User: A tryptophan sits on a strand of my target, the DUF4864 domain-containing protein from Acinetobacter, and a nanobody is modelled against it.

The target: MIAASAQQNSKSAILFEALIDRNSEKIMALVEPNVRAAFLQNPDALNHVYGILPNYFLDQAEIVAVAQIDEQSAGEITKIDYAYIYPEEIVLLSVVYQGHEGGDDVVGLWVDVQHSTSS

The starting nanobody: QVQLVESGGGLVRPGGSLRLSCAASGSTYSINAMGWYRQAPGKQRELVARINWIGITKYADSVKGRFTISRDNAKNAVYLQMNSLKPEDTAVYYCNAEGGYPFGGHYWGQGTQVTVSS

In silico complex, binder last:
Amino acid sequence: MIAASAQQNSKSAILFEALIDRNSEKIMALVEPNVRAAFLQNPDALNHVYGILPNYFLDQAEIVAVAQIDEQSAGEITKIDYAYIYPEEIVLLSVVYQGHEGGDDVVGLWVDVQHSTSS
Amino acid sequence: QVQLVESGGGLVRPGGSLRLSCAASGSTYSINAMGWYRQAPGKQRELVARINWIGITKYADSVKGRFTISRDNAKNAVYLQMNSLKPEDTAVYYCNAEGGYPFGGHYWGQGTQVTVSS
């Protein structure tokens, strides 16, 4: 079974906290240059995420999936999917890390929020 | 890169059924949600149904109880079963995939026409 490293889980939690805090500078410092470049190409994307995220941090995530992938353009990457379960919604966070060796270089990020009552 | 290929559109009488299919190819590891939007002439594109990678679905109110979205994760495909079709369901239906490397965006198919007419 493939598992996320402690280093990756720790970095993912720090990244989620920065997202909850709407701290764009900290998010930019936590991600690799390719992700920073993507924010420049779509500057409203982060503001959209801020608009859907809850306003307080939960420090416990459920790991939904971990995949080690060899992708021709990206090389070796590890995709980790987390769920943060709030009383009225679930925040879904995917973080893509470079390599298969448990490193914490963030090369991809995706966020979604699902409301548990009507969605 | 992600490519989406839709199929299953056509002409059907009111009350009939159609099943739309969409297959994703390319760098599909980054897809976190897939779904269907539709656009009728002179109207804005609207969400019809969406399913995320853990199976949570969302539907437009106008199709609830009549349409069912499903996903085959092994094939990177989504399906929309459309039952009890009405003339107001007439539109071009677009497959959509959400997510991406390094930061997510939307990928769109070319669309498939659904026409509900007597």
């Amino acid at each position: 079974m493939i598992a996320a490293s402690a280093q990756q889980n720790s970095k993912s939690a720090i990244l989620f906290e920065a997202l909850i805090d709407r701290n764009s500078e900290k998010i930019m410092a936590l991600v690799e240059p390719n992700v920073r470049a993507a924010f420049l190409q779509n500057p409203d994307a982060l503001n959209h995420v801020y608009g859907i995220l809850p306003n307080y941090f939960l420090d416990q995530a459920e790991i939904v999936a971990v995949a080690q992938i060899d992708e021709q353009s990206a090389g070796e990457i590890t995709k980790i999917d987390y769920a943060y379960i709030y009383p009225e919604e679930i925040v879904l966070l995917s973080v893509v890390y470079q390599g298969h060796e448990g490193g914490d270089d963030v090369v991809g990020l995706w966020v979604d929020v699902q409301h548990s009552t009507s969605s | 890169q992600v490519q989406l290929v839709e199929s299953g559109g056509g002409l059907v009488r009111p009350g009939g059924s159609l099943r739309l299919s969409c297959a994703a190819s390319g760098s599909t590891y980054s897809i976190n949600a897939m779904g269907w939007y539709r656009q009728a002439p002179g109207k804005q594109r609207e969400l019809v149904a969406r399913i995320n990678w853990i199976g949570i679905t969302k539907y437009a109110d106008s199709v609830k109880g009549r349409f069912t979205i499903s996903r085959d994760n092994a094939k990177n495909a989504v399906y929309l079963q459309m039952n009890s079709l009405k003339p107001e369901d007439t539109a071009v239906y677009y497959c959509n995939a959400e997510g991406g490397y390094p930061f997510g965006g939307h990928y769109w198919g070319q669309g498939t026409q659904v026409t509900v007419s007597s």

What surrounds that tryptophan?

Model: It is the target's W110, on a sheet that mixes nonpolar residues such as L92, V96 and L109 with charged K79, D81 and D112. Helices carrying A38, F39 and A45 lie nearby. Every structure here, and every gain, loss or tie, is computed rather than measured. Numbering is sequential along each chain, with no antibody scheme. Mutations are always in the binder, and each variant is compared with the baseline, the best design so far.

User: Which direction does predicted binding move with N32V and I56H together?

Model: Downward. In the baseline, CDR1's N32 hydrogen bonds to the target's K79 and rests against W110, while CDR2's I56 meets the target's Q114. Valine cannot make that hydrogen bond, but the variant has no reliable placement, and neither mutation can be blamed alone.

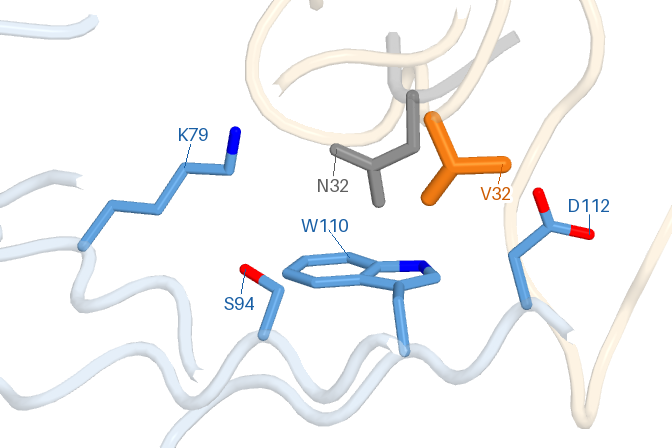
N32V near the target's K79, S94 and W110, with the old side chain gray, the new one orange and target residues blue. Only one of the repeated predictions is pictured each time, with dashes for its possible hydrogen bonds; a bond that most other predictions lack is treated as absent in the text.

User: Is the Y101H variant predicted to weaken or strengthen the association?

Model: It does neither, and the baseline stays. CDR3's Y101 lies against the target's A74, V96 and V107. Histidine keeps a ring there, but the variant's pose is uncertain, so the tie says little about its contacts.

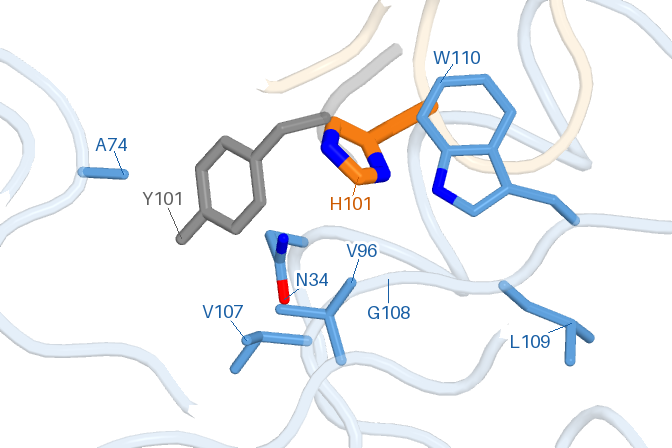
Y101H near the target's A74, V96 and V107.

User: True or false: S27K with P102Q would boost predicted affinity.

Model: False; it goes down. CDR1's S27 hydrogen bonds to the target's E71, and CDR3's P102 grazes A38 and L109. Lysine might seem a natural partner for glutamate, but this variant settles into no dependable pose, and the two effects cannot be separated.

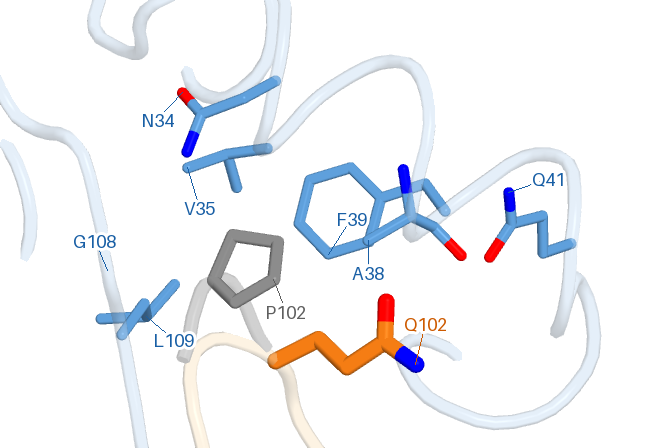
P102Q, laid onto the earlier pose, near the target's N34, A38 and L109.

User: I'm curious whether G100P leaves the target bound more firmly in the model.

Model: Yes, more firmly, and it becomes the baseline. CDR3's glycine has no lasting contact, whereas proline nestles against the target's K79, S94, V96, L109 and W110 and forms a backbone hydrogen bond with L109. The binder's E98 also gains a hydrogen bond to W110, though Y101 leaves V96. Proline probably fills empty space and steadies the loop against the strand.

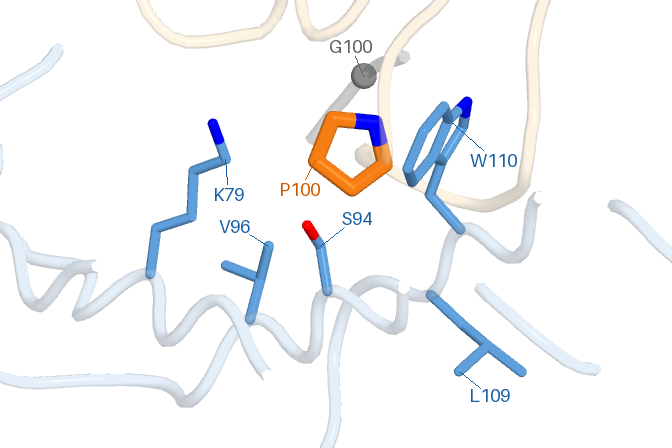
G100P, with the old binder laid onto the new pose, near the target's V96, L109 and W110.

User: Which way does predicted binding move with Y29M?

Model: Nowhere, so it is not kept. CDR1's tyrosine covers the target's I69, E71 and I77; methionine keeps only I69. The pose shifts, the binder's P100 loses its backbone bond, and Y101 trades the target's A74 for A38 and F39. The gains and losses may cancel.

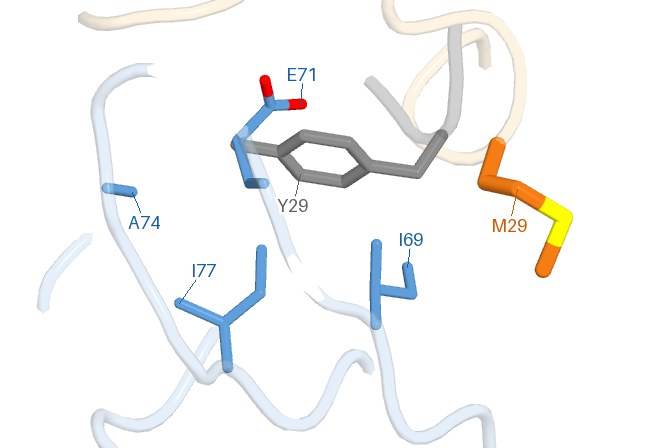
Y29M near the target's I69, E71 and I77.

User: Does Y101S weaken or strengthen the modelled association?

Model: It weakens it. Tyrosine reaches the target's A74 and V107, while serine holds on to nothing. The binder also loses hydrogen bonds from W53 to D81 and from E98 to W110. Given the tie with histidine, this position seems to need a ring's bulk.

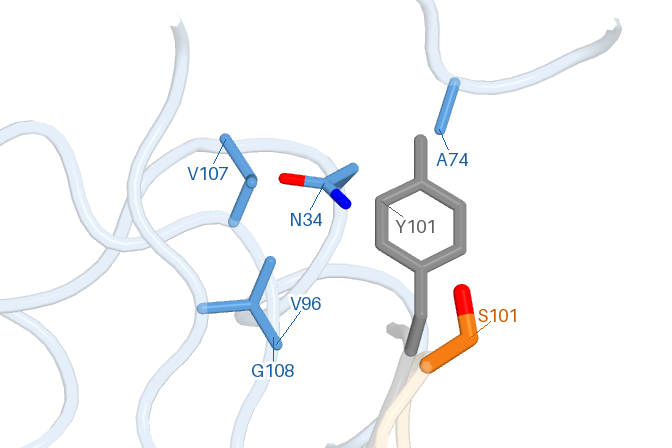
Y101S near the target's A74 and V107.

User: True or false: P102M would raise predicted affinity.

Model: False; it drops. Proline now sits against the target's helical N34 and A38 and shares a backbone hydrogen bond with L109. Methionine merely brushes L109, and the binder's P100 slips off S94 and W110. The rigid ring probably holds CDR3 in a shape that fits.

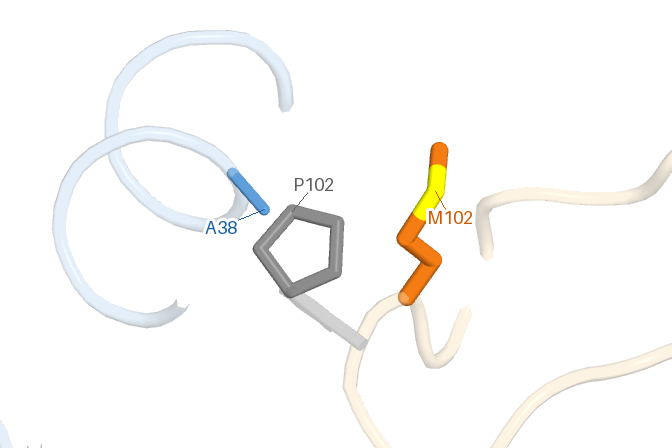
P102M, with the old binder laid onto the new pose, near the target's A38.

User: Does N32Q leave the target bound more firmly in the model?

Model: No, just as firmly, and the baseline stays. Glutamine keeps asparagine's hydrogen bonds to the target's K79 and S94 and its contact with W110, and adds a bond to D81. However, the binder's W53 loses its own bond to D81, and P100 loses K79 and S94. The longer amide appears to gain at its neighbours' expense.

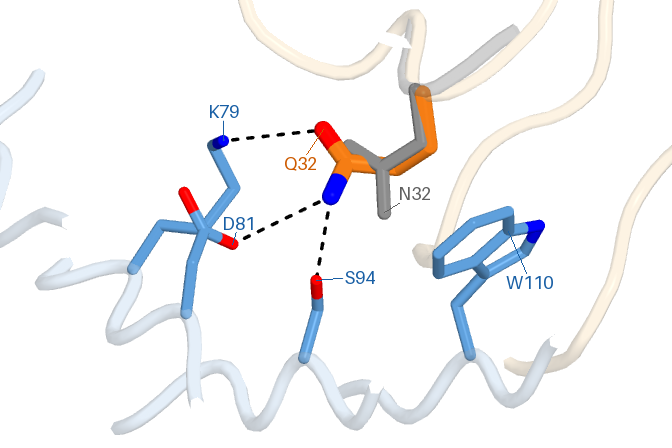
N32Q near the target's K79, D81, S94 and W110.

User: Where does I56F take predicted binding?

Model: Upward, making a new baseline. Isoleucine meets only the target's Q114, while phenylalanine also covers I90, plausibly burying more nonpolar surface. The binder's N52 gains a hydrogen bond to D112 and P102 reaches V35, although W53 gives up its D81 bond and its L92 contact.

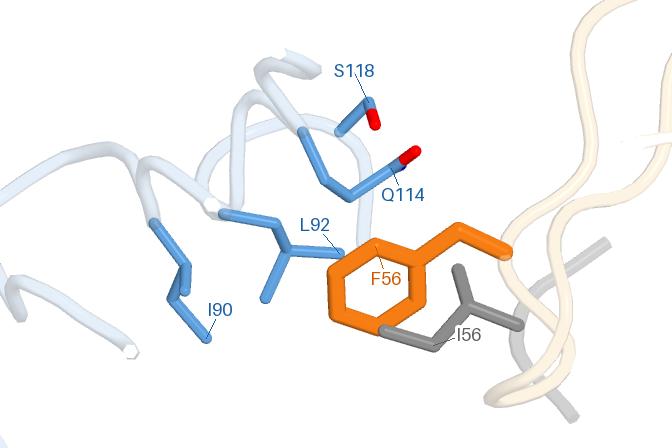
I56F near the target's I90, L92 and Q114.

User: Does Y29M with G99I weaken or strengthen the predicted association?

Model: It strengthens it, and both carry forward. Position 29 touches the target's I69 before and after, and CDR3's position 99 only skims W110 either way. The visible change is at the binder's Y101, which leaves V107 for I77 and a hydrogen bond with E71. Y29M alone ties on an earlier baseline, so G99I may help by reshaping the loop, but it is never tried alone.

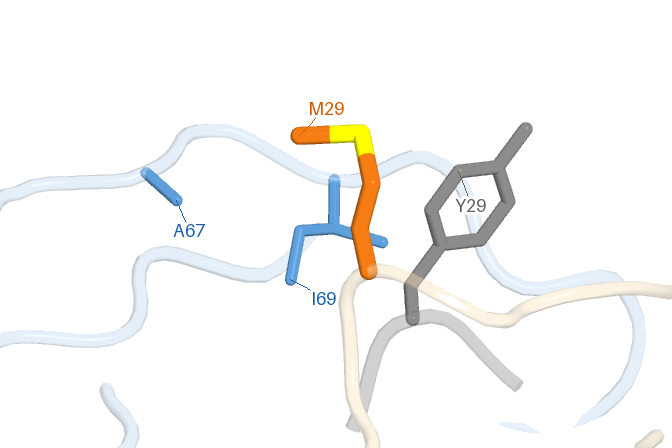
Y29M near the target's A67 and I69.

User: True or false: R50Y would improve predicted affinity.

Model: False; it falls. CDR2's arginine forms a salt bridge with the target's D112. Tyrosine still hydrogen bonds to that aspartate, but a neutral hydroxyl is probably a poor substitute for a positive charge.

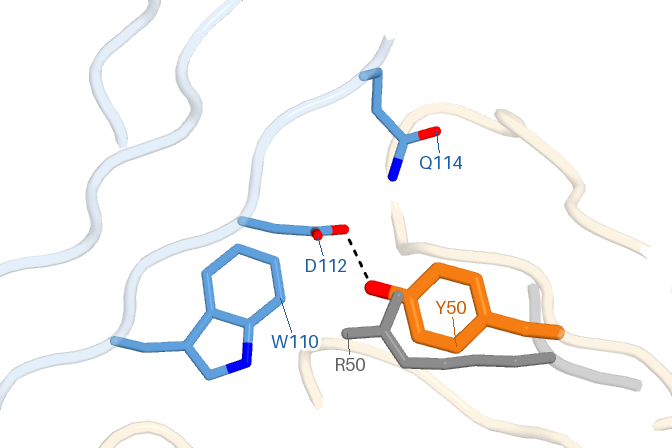
R50Y near the target's W110, D112 and Q114.

User: I'm curious whether S30L gives a firmer predicted hold.

Model: No, an equally firm one, so serine stays. CDR1's S30 hydrogen bonds to the target's E71, whereas leucine lies against I69, E71 and I77. The binder's Y101 gives up E71 and I77 and returns to V107, so the two side chains seem to compete for one patch.

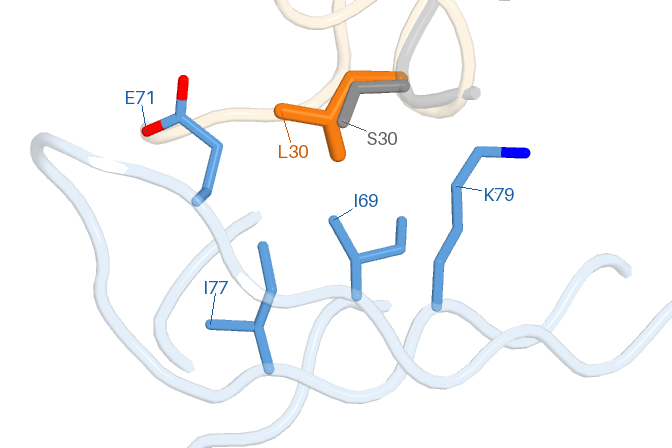
S30L near the target's I69, E71 and I77.

User: Which direction does computed binding move with W53F and P100I?

Model: Upward, and the pair joins the baseline. In CDR2, phenylalanine keeps tryptophan's contacts with the target's D81 and W110 but loses V64. Isoleucine keeps proline's K79 and V96 contacts and the backbone bond to L109, but loses W110. These contacts do not explain the gain, and neither mutation can claim it alone.

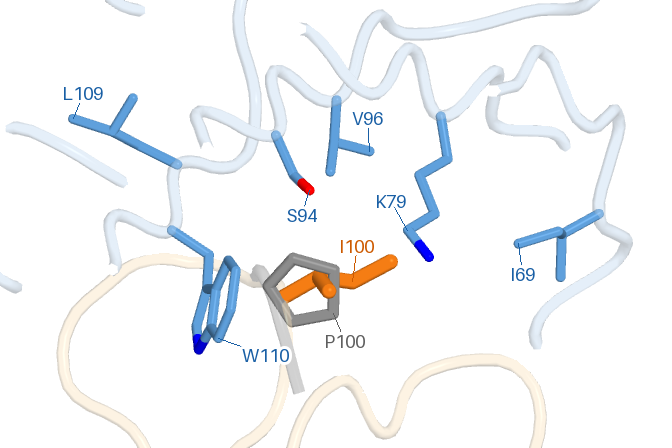
P100I near the target's K79, V96 and L109.

User: Does M29Y with Y101F weaken or strengthen the modelled association?

Model: It weakens it greatly. Tyrosine at 29 spreads from the target's I69 onto E71 and I77, and the binder's S30 loses its bond to E71. Phenylalanine at 101 keeps A74 and adds V107, but lacks the hydroxyl that now bonds to the target's S73. The binder's G104 gains a backbone bond to N42. The lost polar contacts may be the cost, though the blame cannot be divided.

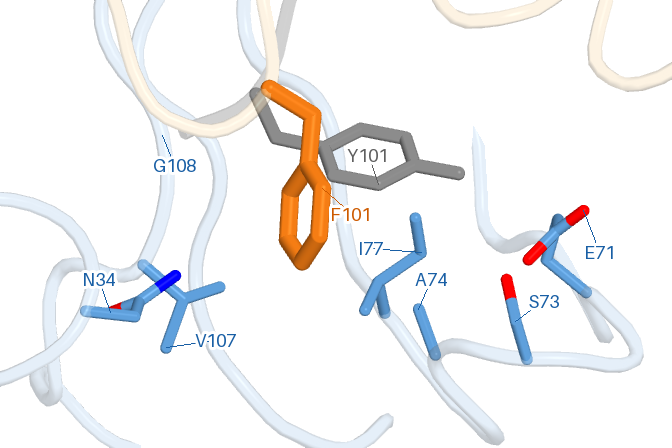
Y101F near the target's S73, A74 and V107.

User: True or false: E98I would boost predicted affinity.

Model: False; it drops sharply. CDR3's glutamate hydrogen bonds to the target's W110, which isoleucine hardly reaches. The binder's I100 also loses its backbone bond to L109, and F103 loses the helical L46 and V49. The glutamate likely anchors the whole loop.

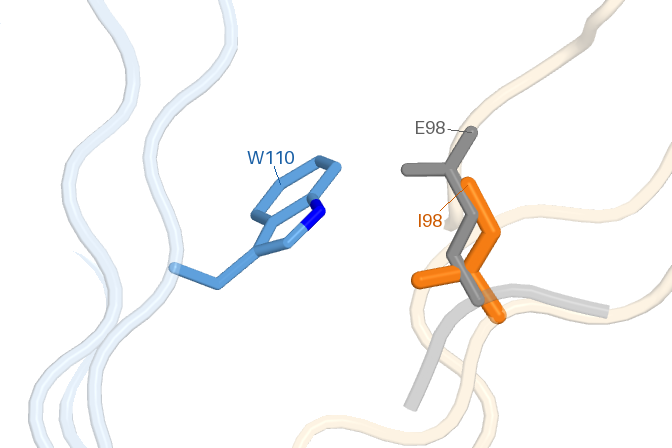
E98I near the target's W110.

User: Does R50W leave the target more firmly bound in the prediction?

Model: No, far less firmly. Tryptophan cannot replace arginine's salt bridge with the target's D112, and the variant has no trustworthy pose. Lost charge fits the tyrosine result too, and the bulkier ring may add crowding.

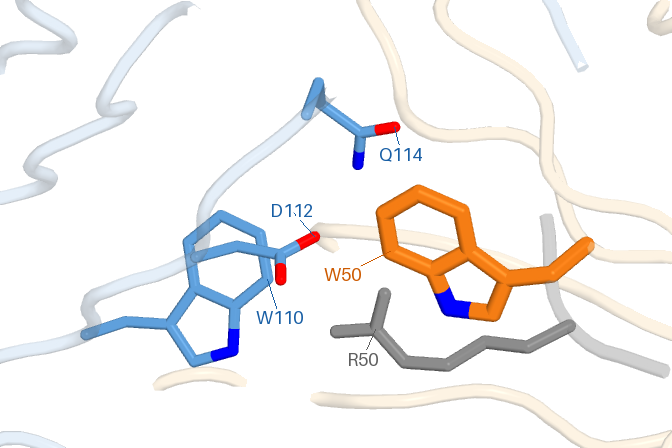
R50W near the target's W110, D112 and Q114.

User: Which way does predicted binding go with R50Y and K58H?

Model: Downward. The salt bridge to the target's D112 disappears, and this time tyrosine finds no stable partner. In CDR2, K58 has no steady contact, and histidine only grazes the target's D112 and V113. R50Y already loses alone, and K58H does not rescue it.

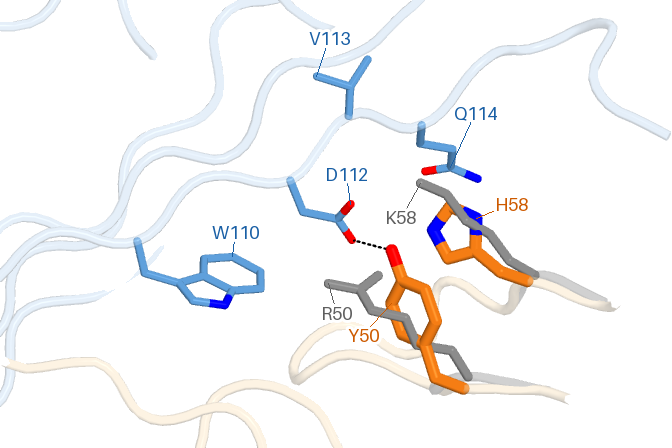
R50Y and K58H near the target's D112 and V113.

User: Is F53Q expected to weaken or strengthen the association?

Model: It weakens it. Phenylalanine lies against the target's D81 and W110, while glutamine retains only W110. A broad aromatic face apparently covers this spot better than a flexible amide, even beside an aspartate.

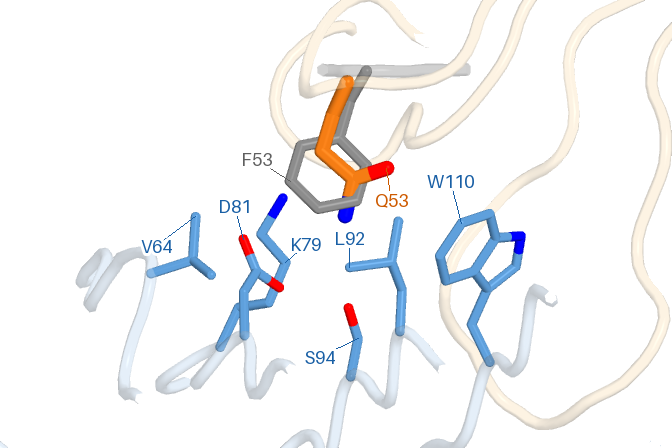
F53Q near the target's D81 and W110.

User: True or false: N32Y would raise predicted affinity.

Model: False; it falls steeply. Asparagine hydrogen bonds to the target's K79 and S94 while touching W110, and the tyrosine variant cannot be placed with confidence. Since glutamine is tolerated, this polar niche probably suits an amide and has too little room for a large ring.

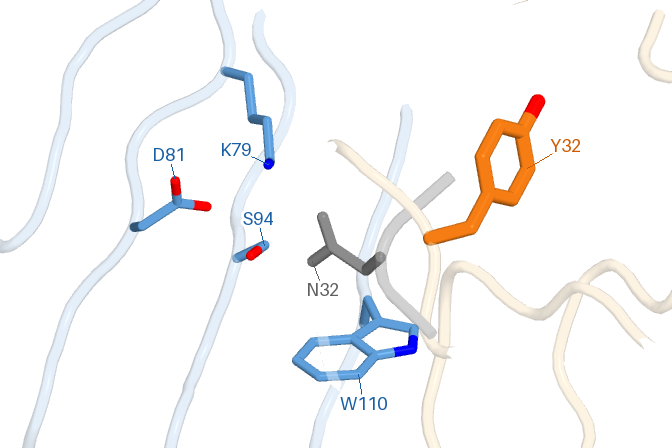
N32Y, laid onto the earlier pose, near the target's K79, S94 and W110.

User: Which design comes out best, and what does this target want?

Model: The best carries Y29M, W53F, I56F, G99I and G100I, the last by way of proline. It is predicted to bind far better than the start, with a confidently modelled interface.

Its sequence: QVQLVESGGGLVRPGGSLRLSCAASGSTMSINAMGWYRQAPGKQRELVARINFIGFTKYADSVKGRFTISRDNAKNAVYLQMNSLKPEDTAVYYCNAEIIYPFGGHYWGQGTQVTVSS

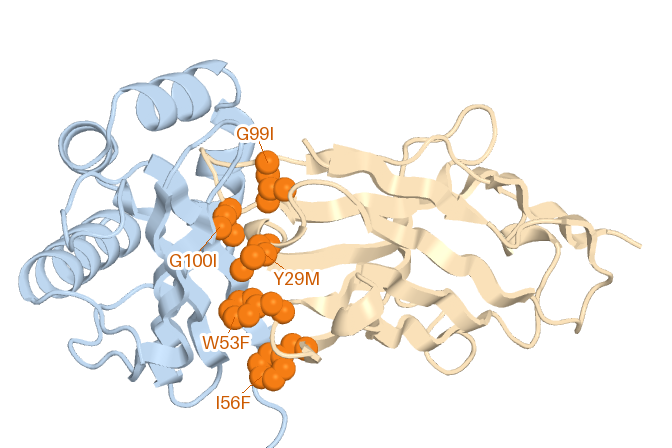
The final complex, with the target pale blue, the binder pale orange and side chains that differ from the start as orange spheres.

The predictions favor a binder that surrounds the target's W110 with specific polar partners: glutamate at 98 to bond to the tryptophan itself, an amide at 32 for K79 and S94, and arginine at 50 for D112. Beside these, they favor an aromatic ring at 53 over D81 and W110, and phenylalanine at 56 to reach I90.

In CDR3, they favor proline or isoleucine at 100 against V96 and proline at 102, both with backbone bonds to the target's L109, and a ring at 101, with tyrosine the best supported. The binder's F103, never mutated, covers the nonpolar helical surface around F39 and L46. Positions 29 and 30 look more forgiving.

The predictions disfavor replacing the charges at 50 and 98 with neutral bulk, forcing a large ring into 32, giving up the rings at 53 and 101, or losing proline at 102. Extra contacts offer no predicted gain when they displace those a neighbour already makes.